The surface this antibody Fv covered on Klebsiella TolB consisted mostly of loops, with an aromatic side chain set among charged and polar ones. Everything said here about structures and binding comes from computational prediction, not measurement.

Target sequence: MAFALSKTGSLNLYVMDLGSGQIRQVTNGRSNNTEPSWFPDSQNLAFTSDQAGRPQVYKVNINGGTPQRITWEGSQNQDADVSADGKTMVMVSSAGGQQHIAKQDLETGGVQVLSSTFFRRNAKSGT

Starting design: VH: EVQLQQSGAELVKPGASVKLSCTASGFTYTIPYIHWVKQRPEKGLEWIGRINIKIGSAKYDPKFQDKATITADTSSNTAYLQLSSLTSEDTAVYYCAGQSQDALKYWGQGTTLTVSS VL: DIQMTQSPASLSASVGETVTITCRASGNIYKALAWYQQKQGKSPQLLVYNSDNLADGVPSRFSGSGSGTQYSLKINSLQPEDFGSYYCQHNDDPPFTFGGGTKLEIK

Computed backbone of the complex, before any changes:
Amino acid sequence: MAFALSKTGSLNLYVMDLGSGQIRQVTNGRSNNTEPSWFPDSQNLAFTSDQAGRPQVYKVNINGGTPQRITWEGSQNQDADVSADGKTMVMVSSAGGQQHIAKQDLETGGVQVLSSTFFRRNAKSGT
Amino acid sequence: EVQLQQSGAELVKPGASVKLSCTASGFTYTIPYIHWVKQRPEKGLEWIGRINIKIGSAKYDPKFQDKATITADTSSNTAYLQLSSLTSEDTAVYYCAGQSQDALKYWGQGTTLTVSS
Amino acid sequence: DIQMTQSPASLSASVGETVTITCRASGNIYKALAWYQQKQGKSPQLLVYNSDNLADGVPSRFSGSGSGTQYSLKINSLQPEDFGSYYCQHNDDPPFTFGGGTKLEIK
């Protein structure tokens, strides 16, 4: 289980081993690191960080290492949800002052807009 | 490790077109964006645009929108910069640069373009 | 589109001195700013990203700072290899414009 806590005056990511209950810190530093989403490998997390200025999505190995930025399209990207096969993610993306839902291919970096920023009226099909 | 090799110097006449190349090795190590940068001595560095080399999607500075076309050949890991309707203002060194993290970490050696009548 | 104003355009200094180069953005770039060094006849080299993070292998005498619209590169205790040109670039939203550059010369 992964979650964000504010132990040092900024939000950082922690993981809990559900068998032992052990908790360890995954990210550190002065940026706010929130909204974790697991890759299917159970070794990596996608998360939202403001370390680049405005929020962007990063990837980190739970056993340590430097987080790597994985969103490069749009001025802000946040709240990523990694697909079950680990090949795509969906996120809230901003460009030109407008937010929309976007899907990113994690191998190529290609981004596809899935919904408009003005919301389709009651498009509740679960897509 | 990422390395960028650019094509050789070009001497061309006004009104012609030219296509410069930049071949990446190790590029899949990082995110697949190649940027193009123009440098004239009196104007410093100017960002032209970038391309996602894997899907061919390019973005441009508006002031280069009608001058430059950026394309890619994924099978050879090569990005191209085509410049049209050349004038003396296009005489410059052109760099390709590979994006890593939040900046341009990897730079090609530059290609000198001279537009002369 | 964001324009970067870099100052000074040129600067003379002696080895061992401390210098500061500044960039001003025409609007908030949220610390999305990089600094590059370019030596005569060579390609640019990354020094700093995200306003204040040193790139790998860059000596600690280099430091970046700033937020909002105002950013600085400081070089403490100049070394002979530090002479050359310096450029800032924002990378918030395209176009990712450069500052006009600063030529740092030996006095």

Numbering runs sequentially along each chain. Binder residues are marked HC (heavy chain) or LC (light chain), and unmarked residues belong to the target.

At the start, HC I31, Y33, Q99 and D102 surrounded the target's W72. HC R50 paired with E73, HC D102 with R69, and LC D92 and D93 with R54, while CDR-H2 rested against T108.

## Variant 1: LC N53Y

With LC N53Y, the predicted association improved greatly over the starting design. The asparagine in CDR-L2 had made no lasting contact, whereas the tyrosine lay against R30 and Q51, and neighbouring LC D52 gained a salt bridge to R30. A broad ring probably suited these long side chains. This variant became the current lead.

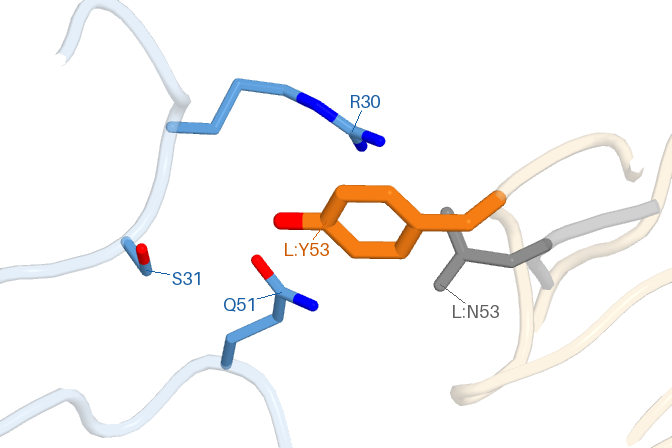
LC N53Y near the target's R30, S31 and Q51, with the old side chain gray, the new one orange and target residues blue. The close-ups each come from a single predicted structure, whose polar contacts are dashed; the description keeps to bonds found in a majority of the models.

## Variant 2: HC Q101L

With HC Q101L in place, the modelled target was engaged far worse than by the current lead. The CDR-H3 glutamine had only grazed T66 and Q68, and the variant could not be placed reliably on the target. The contacts did not explain so large a loss.

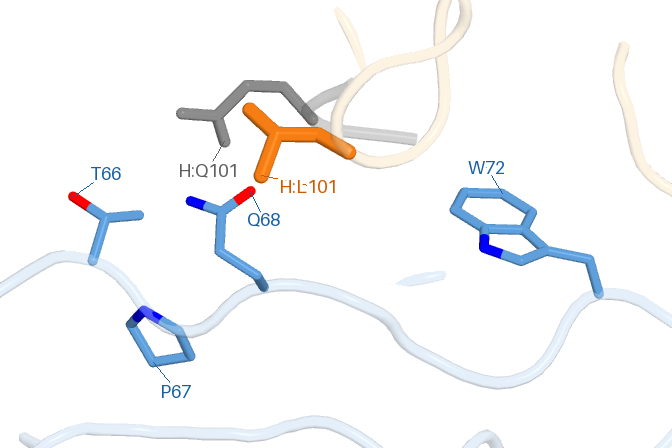
HC Q101L, laid onto the earlier design's pose, near T66, P67, Q68 and W72.

## Variant 3: HC Q99L + LC D93E

HC Q99L + LC D93E was predicted to strengthen binding. Leucine in CDR-H3 met W72 as glutamine had, but offered a greasier surface. The longer glutamate in CDR-L3 kept the salt bridge to R54 and also reached S75. Either could have helped, and both entered the current lead.

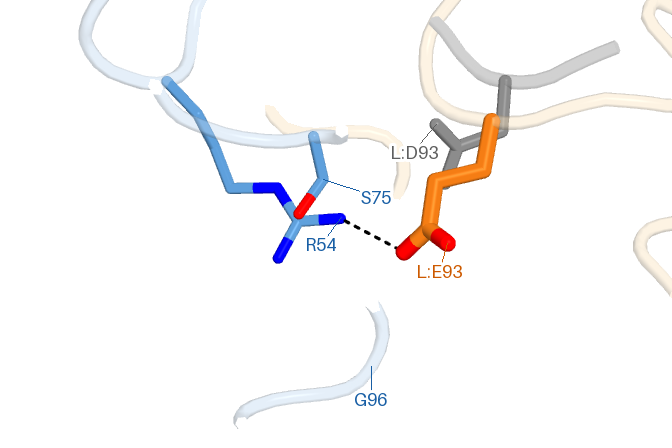
LC D93E near R54, S75 and G96.

## Variant 4: LC D92L

As for LC D92L, the binder ended up with weaker predicted binding. Leucine in CDR-L3 could not replace the aspartate's salt bridge and merely brushed R54 and G74. LC E93 also lost its bridge to R54, and HC D102 its bridge to R69. The acid seemed to support pairing beyond its own, and it stayed.

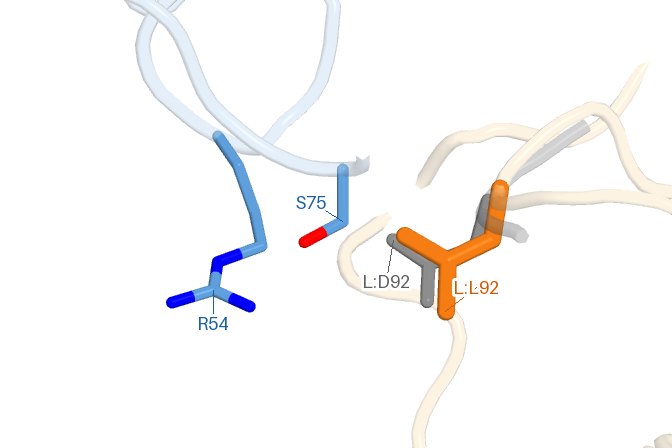
LC D92L near R54 and S75.

## Variant 5: HC L99P + LC Y53N

With HC L99P + LC Y53N, the computed association deteriorated. Proline still sat against W72, but returning to asparagine gave up the contacts with R30 and Q51. That fitted the first variant's lesson, although proline's backbone constraint might also have contributed. Neither mutation was kept.

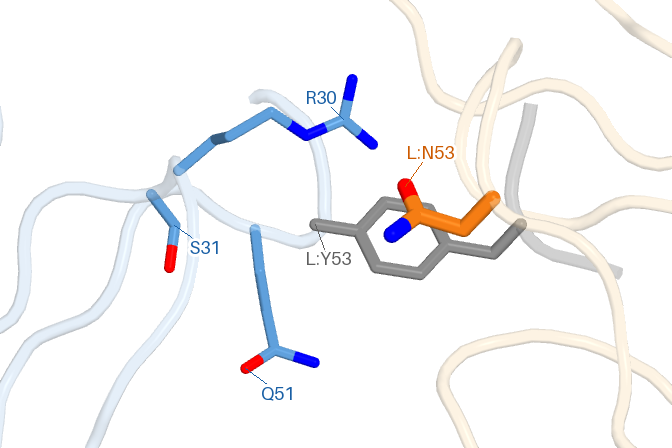
LC Y53N near R30, S31 and Q51.

## Variant 6: HC S57K

With HC S57K, the target was predicted to be engaged about as well as before. Neither serine nor lysine at this CDR-H2 position held a contact, so the added charge apparently had no partner. The current lead was unchanged.

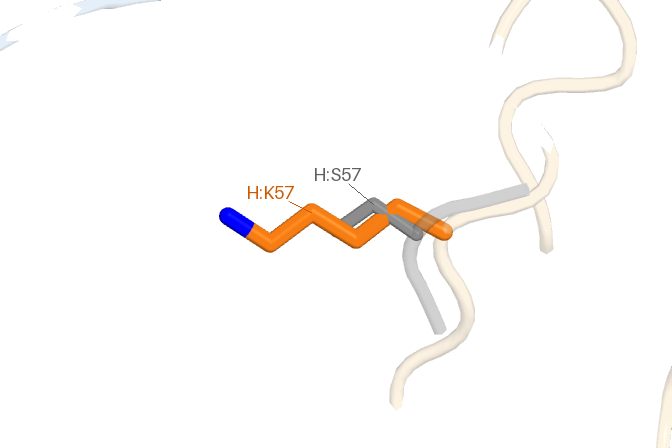
HC S57K, with no target residue close enough to be drawn.

## Variant 7: HC Y33F + HC D102Y

HC Y33F + HC D102Y was expected to weaken binding. Phenylalanine in CDR-H1 kept the packing on W72 and E73 but lacked the hydroxyl that had bonded to E73. Tyrosine in CDR-H3 surrendered the aspartate's hydrogen bonds to Q51 and Y58 and its salt bridge to R69, only skimming T66 and W72. Both mutations removed polar contacts, and both were dropped.

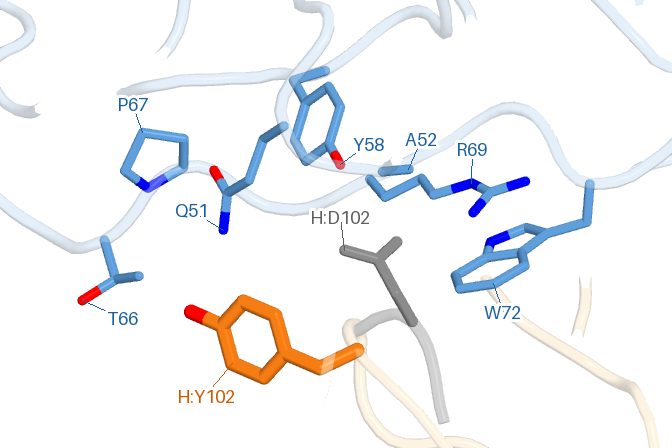
HC D102Y near Q51, A52, Y58, R69 and W72.

## Variant 8: HC I55K + HC D102N

HC I55K + HC D102N left the binder binding worse in the model. Lysine in CDR-H2 settled on G110, which isoleucine had scarcely touched. Asparagine hydrogen-bonded to R69 and the A52 backbone, but lost the aspartate's charge and its bonds to Q51 and Y58. HC I31 also left W72. The cause could not be isolated, and the current lead stood.

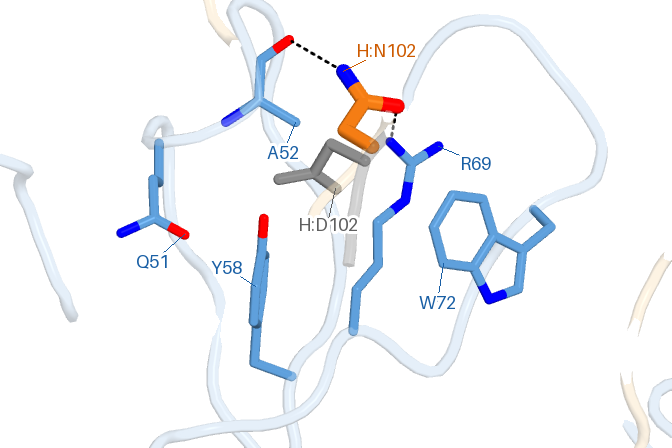
HC D102N near Q51, A52, Y58, R69 and W72.

## Variant 9: HC N52S + LC Y53I

With HC N52S + LC Y53I, the predicted association deteriorated sharply. The shorter serine in CDR-H2 lost the hydrogen bond to the T108 backbone, and isoleucine did not reproduce the tyrosine's contacts with R30 and Q51, suggesting that hydrophobicity alone was insufficient there. HC P32 replaced HC I31 against W72. The pair was discarded.

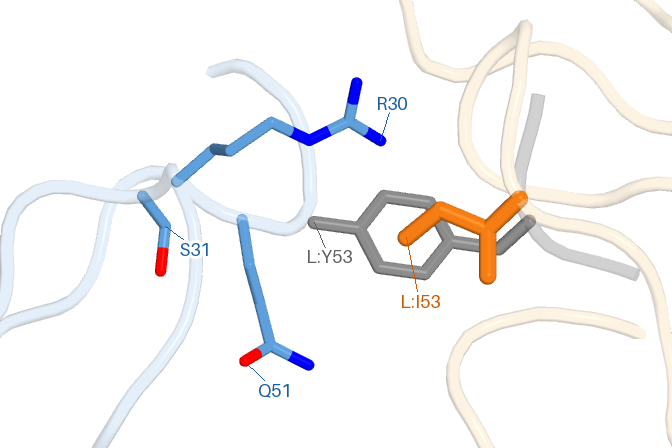
LC Y53I near R30, S31 and Q51.

## Variant 10: HC N52S + HC L99P

With HC N52S + HC L99P in place, modelled engagement fell far below the current lead's. Proline stayed on W72, but serine again lost the T108 backbone bond and HC I31 left W72. The large losses here and in the previous variant cast suspicion on the serine, though it was never tried alone. Neither mutation was retained.

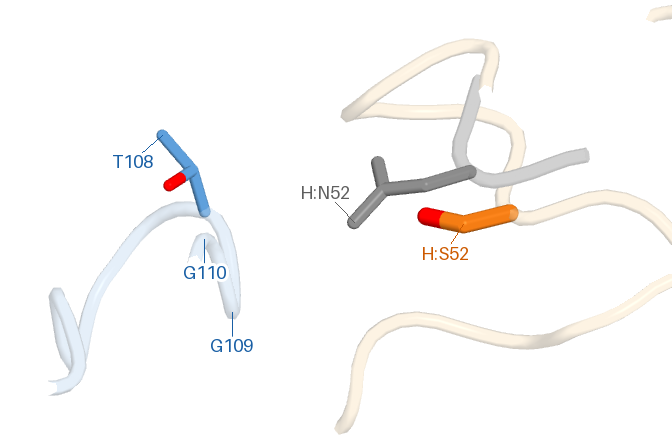
HC N52S near T108, G109 and G110.

## Variant 11: HC S57K + LC F96W

HC S57K + LC F96W was predicted to strengthen binding. The lysine again found no partner, but tryptophan in CDR-L3 reached W72, which the smaller phenylalanine had not steadily contacted. Since HC S57K alone had been neutral, the larger ring probably supplied the gain, despite the loss of HC D102's salt bridge to R69. Both mutations joined the current lead.

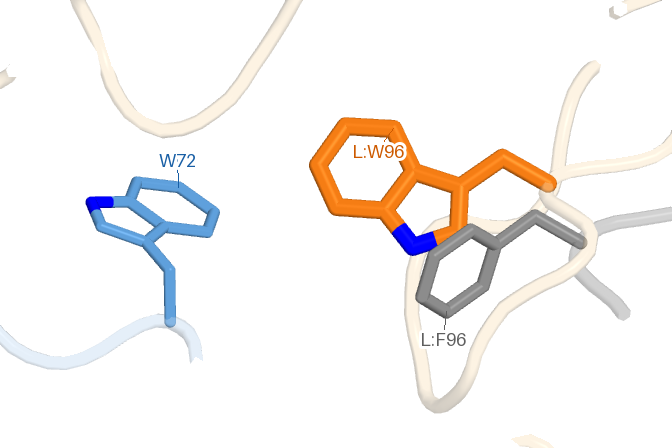
LC F96W beside the target's W72.

## Variant 12: HC Y33L + LC Y30R

As for HC Y33L + LC Y30R, computed binding ended up worse. Leucine kept contact with W72 but lost the hydrogen bond to E73, and HC R50's salt bridge to E73 disappeared too. Arginine in CDR-L1 covered G53 and R54 as tyrosine had, but brought a positive charge close to R54, probably causing repulsion. Both tyrosines stayed.

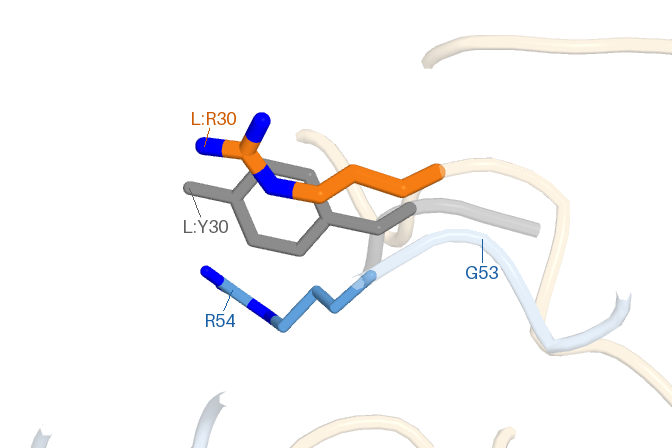
LC Y30R near G53 and R54.

## Variant 13: HC P32T + LC Y53K

With HC P32T + LC Y53K, the modelled association worsened greatly. Threonine in CDR-H1 only grazed T108, like the proline. Lysine lost the tyrosine's packing on R30 and Q51, LC D52 let go of R30, and HC I31 left W72. Replacing the ring with a positive charge near R30 was the likelier cause. The pair was set aside.

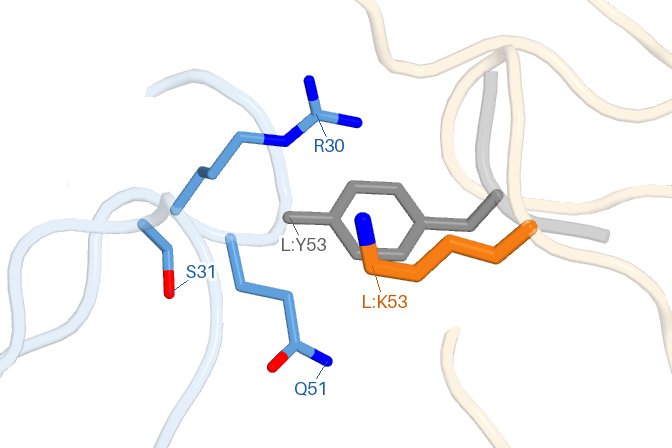
LC Y53K near R30, S31 and Q51.

## Variant 14: HC Y33R + HC K54T

With HC Y33R + HC K54T, the target was predicted to be engaged less well. Arginine lay on W72 but, despite its charge, did not replace the tyrosine's bond to E73. Threonine in CDR-H2 preserved the lysine's contact with T108, while HC I31 shifted from W72 to E107 and T108. The looser hold on W72 and E73 may have been responsible, and neither mutation was kept.

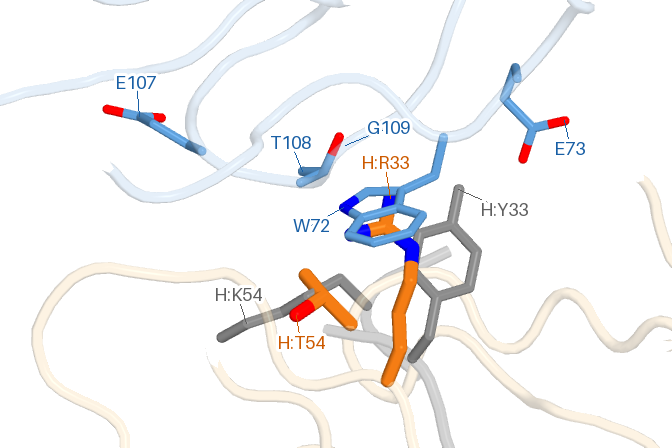
HC Y33R + HC K54T near W72, E73, E107, T108 and G109.

## Variant 15: HC L99S

HC L99S was expected to weaken binding. The small, polar serine hardly reached W72, where leucine had packed. HC D102 regained its salt bridge to R69, but that apparently did not compensate for the lost nonpolar contact. Leucine stayed.

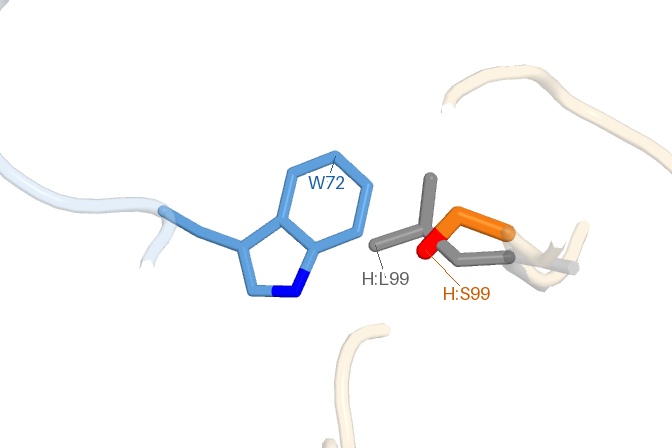
HC L99S beside W72.

## Variant 16: HC T28Y + LC N50H

HC T28Y + LC N50H left the binder with poorer predicted binding. In CDR-H1, threonine had brushed Q68 and tyrosine found no stable contact. Histidine in CDR-L2 kept the asparagine's packing and backbone hydrogen bond at Q51 and added contact with A52. These contacts did not account for the decline, and the pair was dropped.

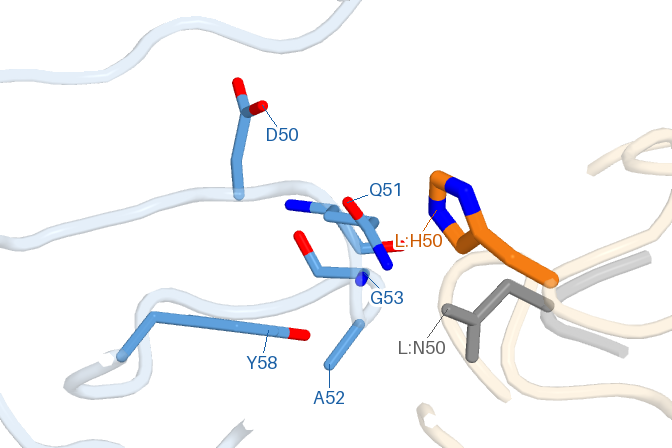
LC N50H near D50, Q51, A52, G53 and Y58.

## Variant 17: HC P32Y + HC S100D

With HC P32Y + HC S100D, the computed association seemed to hold. Tyrosine lost the proline's faint touch on T108, and neither serine nor aspartate in CDR-H3 engaged the target. HC I31 left W72 and HC D102 left R69 without evident net cost. The current lead remained.

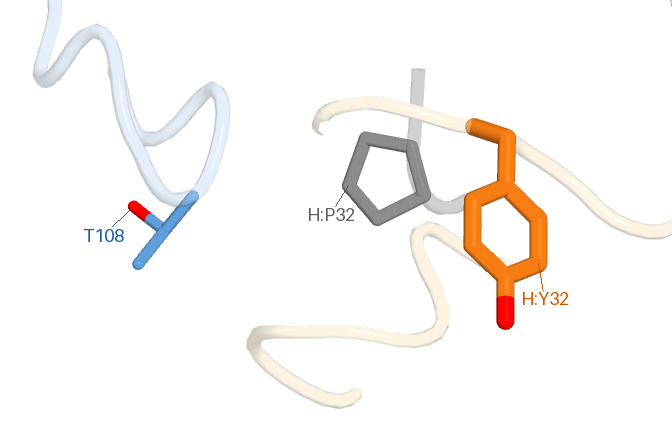
HC P32Y near T108.

## The final design

The best design was variant 11, carrying HC S57K + HC Q99L + LC N53Y + LC D93E + LC F96W. It had a confidently modelled interface and was predicted to bind far better than the start.

Final design: VH: EVQLQQSGAELVKPGASVKLSCTASGFTYTIPYIHWVKQRPEKGLEWIGRINIKIGKAKYDPKFQDKATITADTSSNTAYLQLSSLTSEDTAVYYCAGLSQDALKYWGQGTTLTVSS VL: DIQMTQSPASLSASVGETVTITCRASGNIYKALAWYQQKQGKSPQLLVYNSDYLADGVPSRFSGSGSGTQYSLKINSLQPEDFGSYYCQHNDEPPWTFGGGTKLEIK

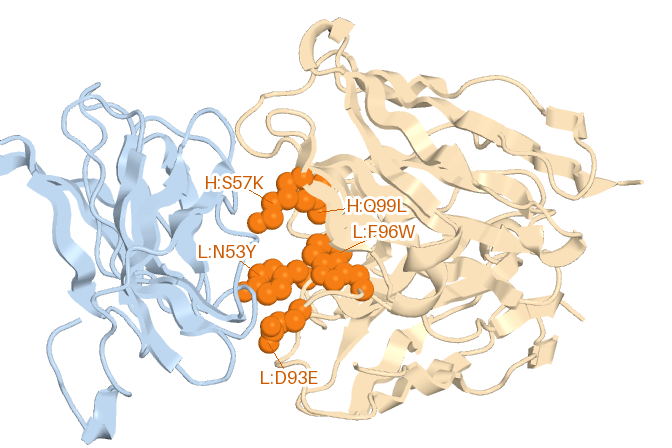
The whole final complex, with the target pale blue, the binder pale orange and side chains that differ from the start as orange spheres.

## What this target wants

The predictions favored enclosing W72 with substantial nonpolar or aromatic side chains, notably HC L99 and LC W96, alongside HC Y33, whose hydroxyl also bonded to E73. They favored tyrosine at LC 53 against R30 and Q51, and acids facing the target's arginines: LC D92 and E93 at R54, with LC D52 at R30. HC R50 supplied the opposite charge for E73.

On less direct evidence from paired mutations, they favored keeping HC N52 for the T108 backbone, LC Y30 over G53 and R54, and HC D102 for its hydrogen bonds to Q51 and Y58. The salt bridge to R69 appeared dispensable.

The predictions disfavored shrinking HC L99 to serine, removing the acid at LC 92 and, probably, placing positive charges near R30 or R54. Leucine at HC 101 also fared badly, a reminder that a residue with little target contact was not necessarily free to change.